Target, a TRAM domain-containing protein from Syntrophobacterales bacterium RBG_19FT_COMBO_59_10: MEEQAGISRAINNTLIGTRQEVLVEGNGDLAGYTHVGRCRRQAPEIDGVTHLKGGTPKTGDLVSCRITDADDYDLFAEIC

Starting minibinder: NSKMERKREMAEEYLELFLSVSVDERLKDKKRAKRYLKDFKMILKAAKKVEKEGGFSKKGKEDLKKFEKMVKEFEERLKAQ

Co-folded model of the target and the binder:
């Protein structure tokens, strides 16, 4: 778990500042964010999501986002 | 690749990924099981919406049906615990 988290974190860190397309999955419940989705460049595990803010997307939308932060599994992004 | 093609490809890739999940192993992780169910339901809903837009492969349509069954099994077994 720690070794995989370190690998996932390292991959995720490379994405900070990039633009990624995120497939919107639905409403999120993380404070400061509104929706969740996933992009192709996240780690190969199913545990990570991308937290989205700054738009009004709907489930099934593909949105362009700028990645602003990362943790061990998740990404954080602004819809742009 | 058009935006629609990329969307369909991403949805089908996620279905393949999530079908590879061991239901038994994920149910044993009681701390995370409710989160797994929530995530599975959200992905299912997204994949269904993308599939309704058309263009899913035959394999993708079969995978969607399999994934929906997997999610129902997961939910039923989680409630029985």
């Amino acid at each position: 778990m720690e070794e995989q988290a370190g690998i996932s974190r390292a991959i995720n860190n490379t994405l900070i500042g990039t633009r990624q397309e995120v497939l919107v999955e639905g409403n999120g419940d993380l404070a400061g964010y509104t929706h969740v989705g996933r992009c192709r460049r996240q780690a190969p595990e199913i545990d990570g999501v991308t937290h989205l803010k700054g738009g009004t997307p709907k489930t099934g939308d593909l949105v362009s986002c700028r990645i602003t932060d990362a943790d061990d599994y998740d990404l954080f992004a602004e819809i742009c | 690749n058009s935006k629609m093609e990329r969307k369909r490809e991403m949805a089908e890739e996620y279905l393949e990924l999530f079908l590879s999940v061991s239901v038994d192993e994920r149910l044993k992780d009681k701390k995370r099981a409710k989160r797994y169910l929530k995530d599975f339901k959200m992905i299912l809903k997204a994949a269904k919406k993308v599939e309704k837009e058309g263009g899913f492969s035959k394999k993708g349509k079969e995978d969607l049906k399999k994934f929906e069954k997997m999610v129902k099994e997961f939910e039923e077994r989680l409630k029985a615990q």

The site was a set of target strands and adjoining loops, combining hydrophobic Leu23, Leu62 and Ile46 with charged residues such as Glu21, Glu25, Arg40 and Asp47. The binder met it mainly through helices 1 and 3. All structures and binding effects here were predicted, not measured, and may be mistaken.

Next to the starting design, our first lead, the E9F+K45P mutant was predicted to bind far worse. No reliable pose emerged. Binder Glu9 had formed a salt bridge with target Arg40, and Lys45 had rested on target Thr59. Phenylalanine cannot pair charges, and proline probably disrupted helix 3.

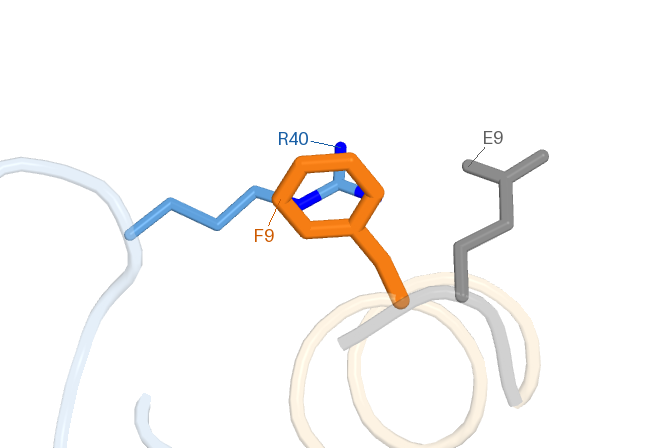
E9F near target Arg40, overlaid on the earlier pose, with the old side chain gray, the new orange and target residues blue. These views use one predicted model apiece and draw its polar contacts as dashes; the text counts only contacts that most of the models share.

F74L rendered the binder much less potent in the prediction. Phe74, in helix 4, had made no steady target contact, so the contacts did not explain why the pose became uncertain.

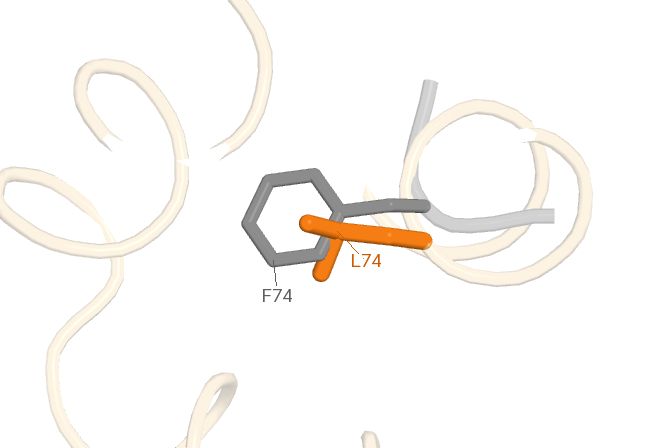
F74L, with no target residue close enough to draw.

K7R+A46K came out as probably looser than the current lead. The binder docked differently. Its Lys7 had lain against target Leu23 and Leu62 and hydrogen-bonded to the Gly60 backbone, whereas Arg7 held nothing steadily. Position 46 left target Glu25 for Ile7 and a salt bridge with Glu3.

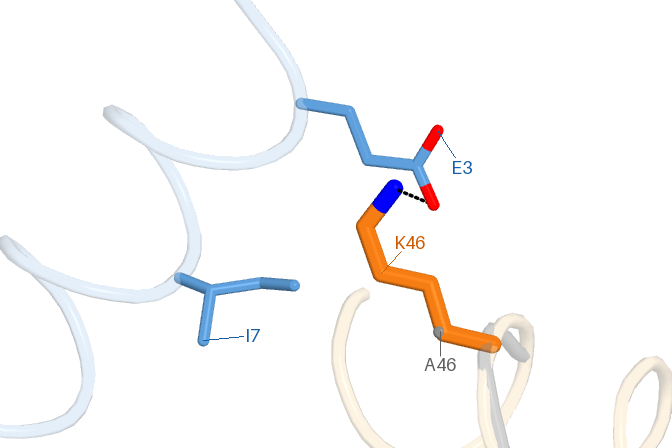
A46K near target Glu3 and Ile7, with the old binder overlaid on the new pose.

With R26Y+D39I, the current lead was expected to remain the better binder. In helix 2, Tyr26 kept the contact with target Ile46 but lost arginine's salt bridge to Asp47. Binder residue 39 went from grazing target Arg38 to touching Asp47 and Val49, while binder Tyr14 slipped off target Leu23.

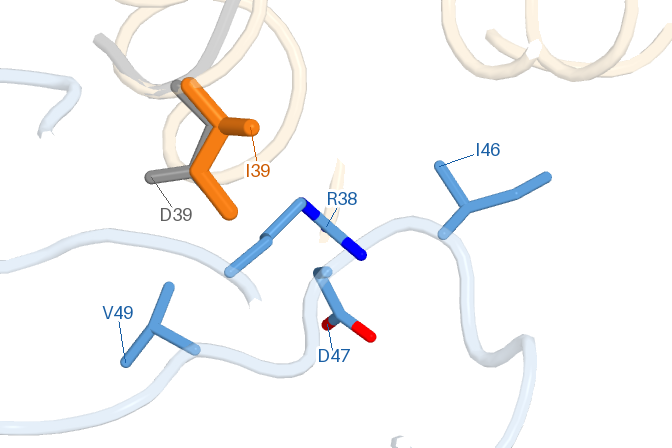
D39I among target Arg38, Ile46, Asp47 and Val49.

Compared with the current lead, D39T+M42I was modelled to bind far worse. It had no dependable pose. Binder Met42 had covered target Glu25, Gly26 and Val36. Both replacements are beta-branched and may have suited helix 3 poorly.

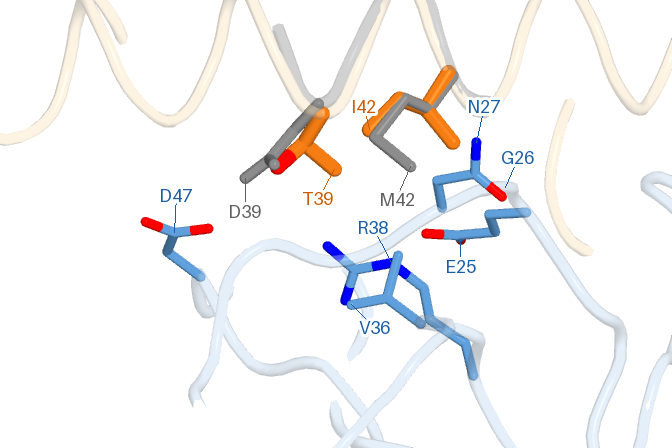
M42I and D39T near target Glu25, Gly26, Val36 and Arg38.

R6K+E13Y greatly lowered the predicted potency. The pose was again uncertain. Both mutations altered helix 1 salt bridges, Arg6 to target Glu21 and Glu13 to target Arg40. Lysine keeps its charge but tyrosine has none, although their effects could not be separated.

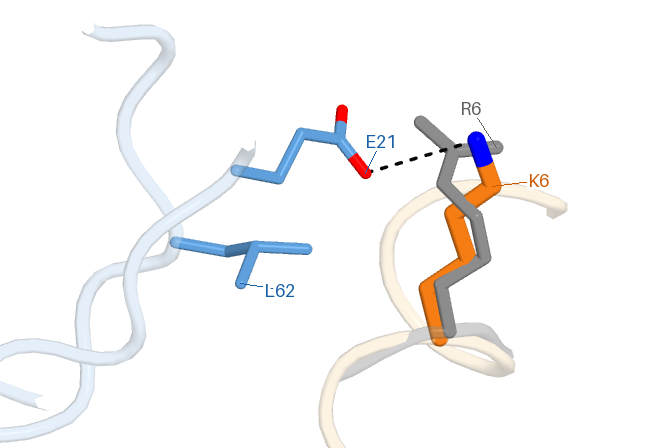
R6K near target Glu21 and Leu62.

D29S+F74L was probably tighter than the current lead, and replaced it. Neither the loop position 29 nor position 74 touched the target steadily, before or after, and binder Arg26 even lost its bridge to target Asp47. Since F74L alone had fared badly, Ser29 apparently mattered in this pairing, for reasons the contacts did not reveal.

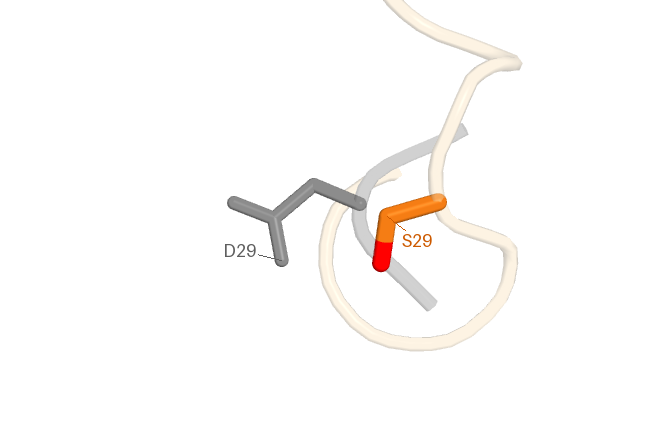
D29S, with no target residue close enough to draw.

With M42Q, the current lead was outperformed in predicted binding, and the mutation was kept. Methionine had simply lain against target Glu25 and Gly26. Glutamine stayed on Gly26 and added a hydrogen bond to the Asn27 backbone, suggesting that this stretch of strand suited an amide of similar length.

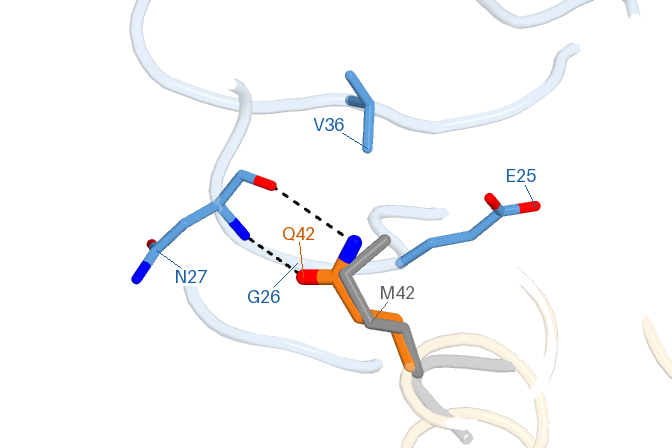
M42Q near target Glu25, Gly26, Asn27 and Val36.

Beside the current lead, L17I+Q42M was computed to bind far worse. Binder residue 17 touched target Pro44 either way. Met42 covered target Glu25, Gly26 and Val36 but gave up the Asn27 hydrogen bond. That loss fitted the previous result, though Ile17 may have contributed.

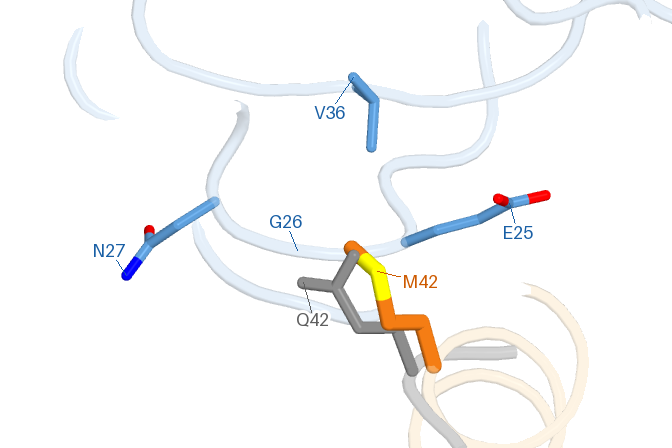
Q42M near target Glu25, Gly26, Asn27 and Val36.

R26Y alone made the binder much less potent in the model. Arginine had packed against target Ile46, which the tyrosine only brushed, a small change that hardly explained so large a drop.

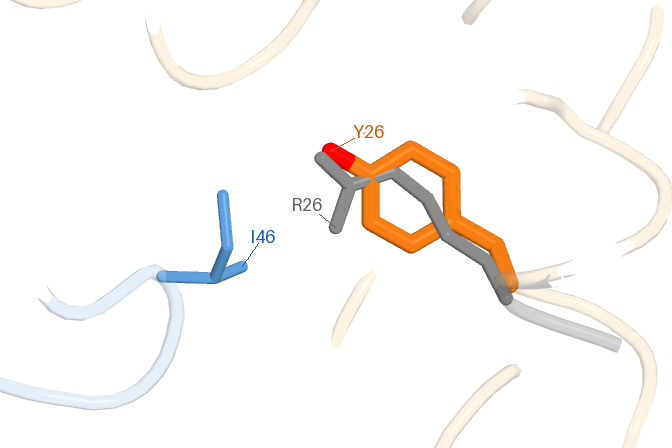
R26Y beside target Ile46.

R26Y+A33G was probably indistinguishable from the current lead in binding, and was not kept. Tyr26 now rested on target Ile46, while binder Phe40 lost its contact there. Position 33 had no steady target contact, so glycine presumably offset the tyrosine indirectly.

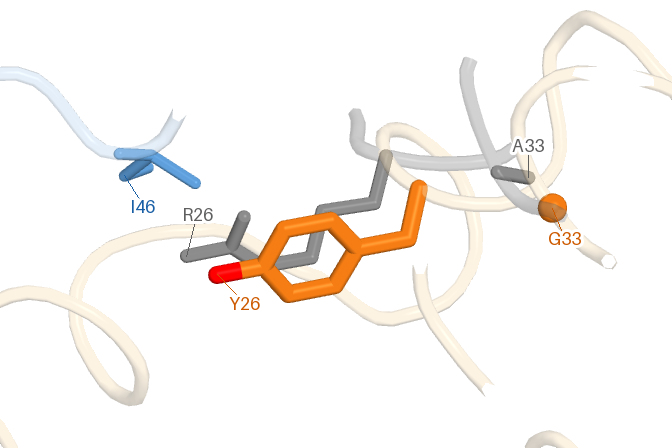
R26Y and A33G, with target Ile46.

With R26Y+I43H, the current lead was expected to be surpassed, and both mutations were carried forward. Tyr26 lay on target Ile46. Binder Ile43 had only pressed against target Glu25, whereas histidine also hydrogen-bonded to it, and binder Gln42 and Ala46 settled onto that glutamate too. Given the result for R26Y alone, His43 made the difference, plausibly by giving the carboxylate a polar partner.

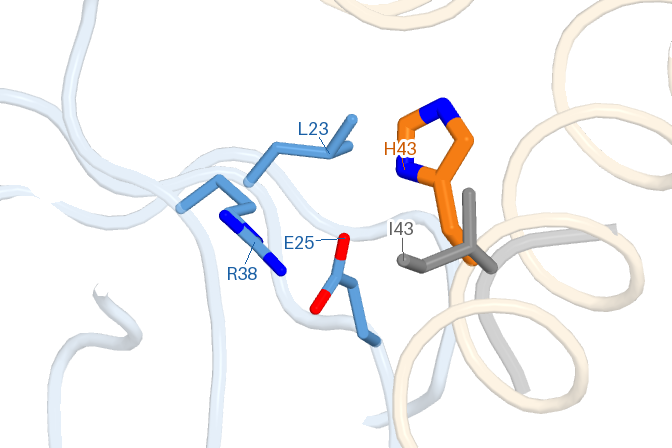
I43H near target Leu23, Glu25 and Arg38.

Next to the current lead, G54V+D63E was predicted to bind about equally well, and was set aside. Neither position, one in a loop and one in helix 4, engaged the target steadily before or after, although binder Lys7 lost touch with target Leu23.

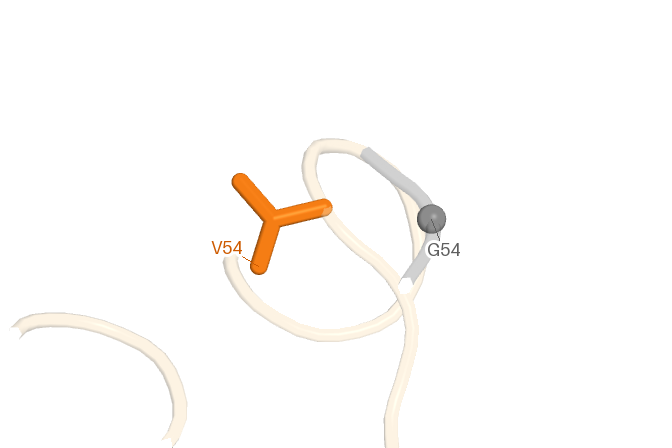
G54V, with no target residue close enough to draw.

K7R+H43F reduced the modelled potency. This time Arg7 retained target Leu23, Leu62 and the Gly60 backbone hydrogen bond. Phe43 still lay against target Glu25 but could not hydrogen-bond to it. Ring shape alone therefore seemed insufficient, though the arginine may have shared the cost.

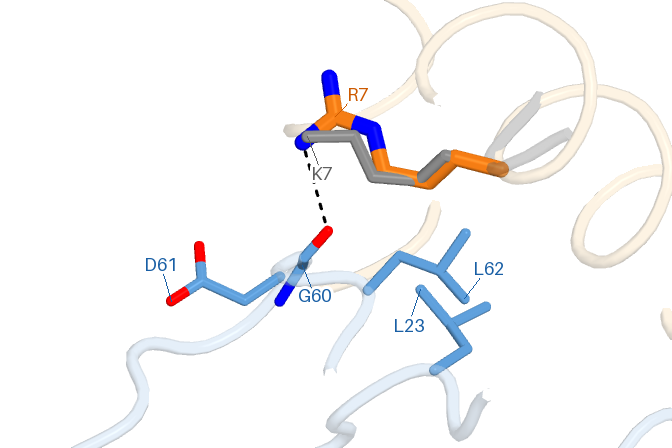
K7R near target Leu23, Gly60, Asp61 and Leu62.

K7A+Y14R was probably looser than the current lead. Ala7 reached only target Leu62, losing Leu23 and Gly60. Binder Tyr14 had lain along target Arg38 and hydrogen-bonded to the Cys39 backbone. Arg14 lost that bond and put a positive charge beside Arg38, a likely repulsion.

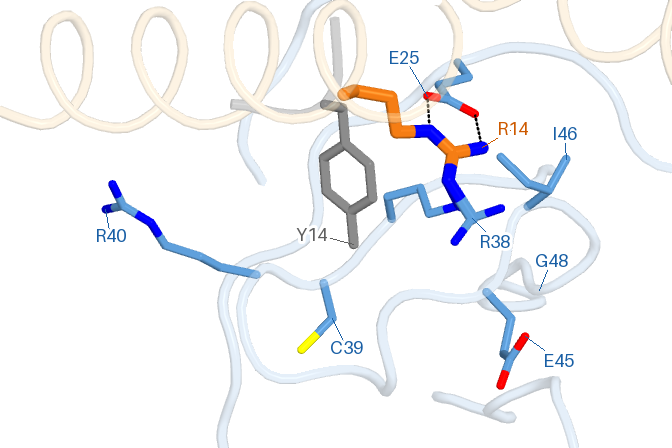
Y14R near target Arg38, Cys39 and Arg40.

With K3A+Y14L, the current lead was expected to stay the stronger binder. Ala3 lost lysine's packing and backbone hydrogen bond at target Leu62. Leu14 kept target Arg38 but had no hydroxyl for Cys39. Helix 1 seemed to loosen more widely, as binder Glu9 parted from target Arg40 and Met10 from Leu23.

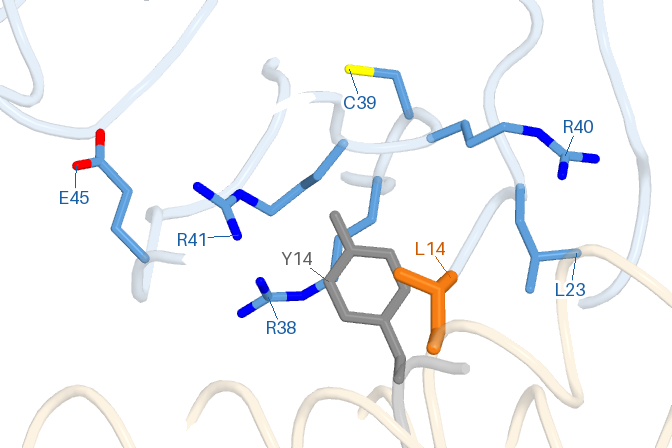
Y14L near target Leu23, Arg38, Cys39 and Arg40.

Relative to the current lead, M10D+F18Y was computed to bind far worse. No trustworthy pose remained. Binder Met10 had nestled among target Leu23, Cys39, Arg40 and Leu62, and Phe18 against Arg38 and Ile46. A short, charged aspartate probably suited that largely hydrophobic patch poorly, though the hydroxyl at 18 was never tested alone.

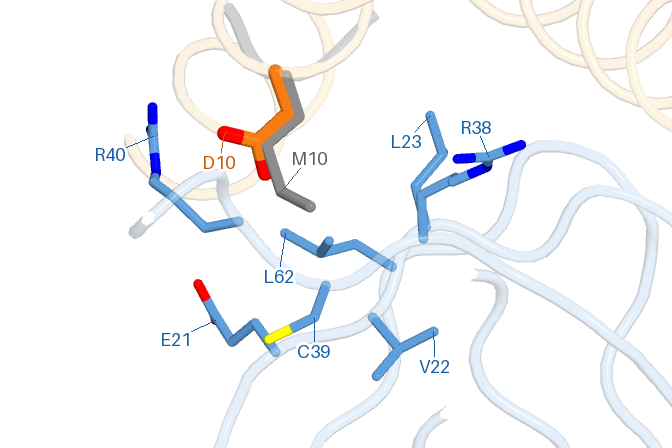
M10D near target Leu23, Cys39, Arg40 and Leu62, overlaid on the earlier pose.

The best design carried R26Y+D29S+M42Q+I43H+F74L and was predicted to bind far better than the start, with a confidently modelled interface.

Final sequence: NSKMERKREMAEEYLELFLSVSVDEYLKSKKRAKRYLKDFKQHLKAAKKVEKEGGFSKKGKEDLKKFEKMVKELEERLKAQ

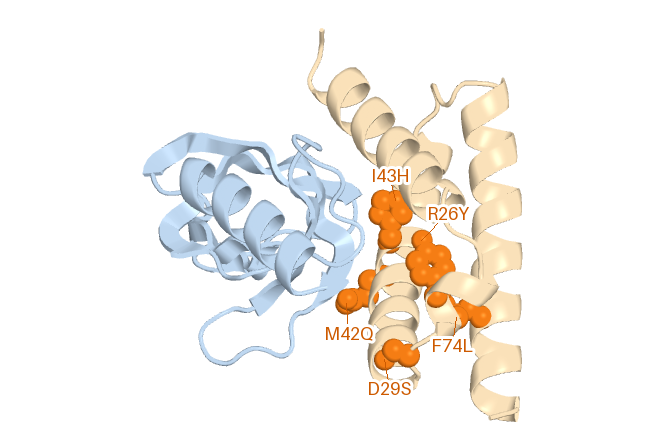
The final complex, with the target pale blue, the binder pale orange and the mutated side chains as orange spheres.

Taken together, the predictions most clearly favored polar partners for the target's Glu25 to Asn27 strand: glutamine at binder position 42 for the Asn27 backbone, and histidine at 43 for the Glu25 carboxylate. On helix 1 they favored keeping Met10 against target Leu23 and Leu62, with Lys3, Lys7 and Tyr14 bonding to exposed target backbone, and Arg6, Glu9 and Glu13 pairing with target Glu21 and Arg40. That evidence came from double mutants, so it was less certain for any one residue. Target Ile46 was surrounded by the binder's hydrophobic Leu17, Phe18, Val21, Tyr26, Tyr36 and Phe40, while binder Arg32, Arg35 and Lys38 met target Asp47, Asp74 and Asp29.

The predictions argued against purely hydrophobic side chains at binder positions 42 and 43, an acid at 10, a positive charge at 14, shortened lysines at 3 and 7, and proline within helix 3. They favored Tyr26 and Leu74 only alongside their partner mutations, His43 and Ser29.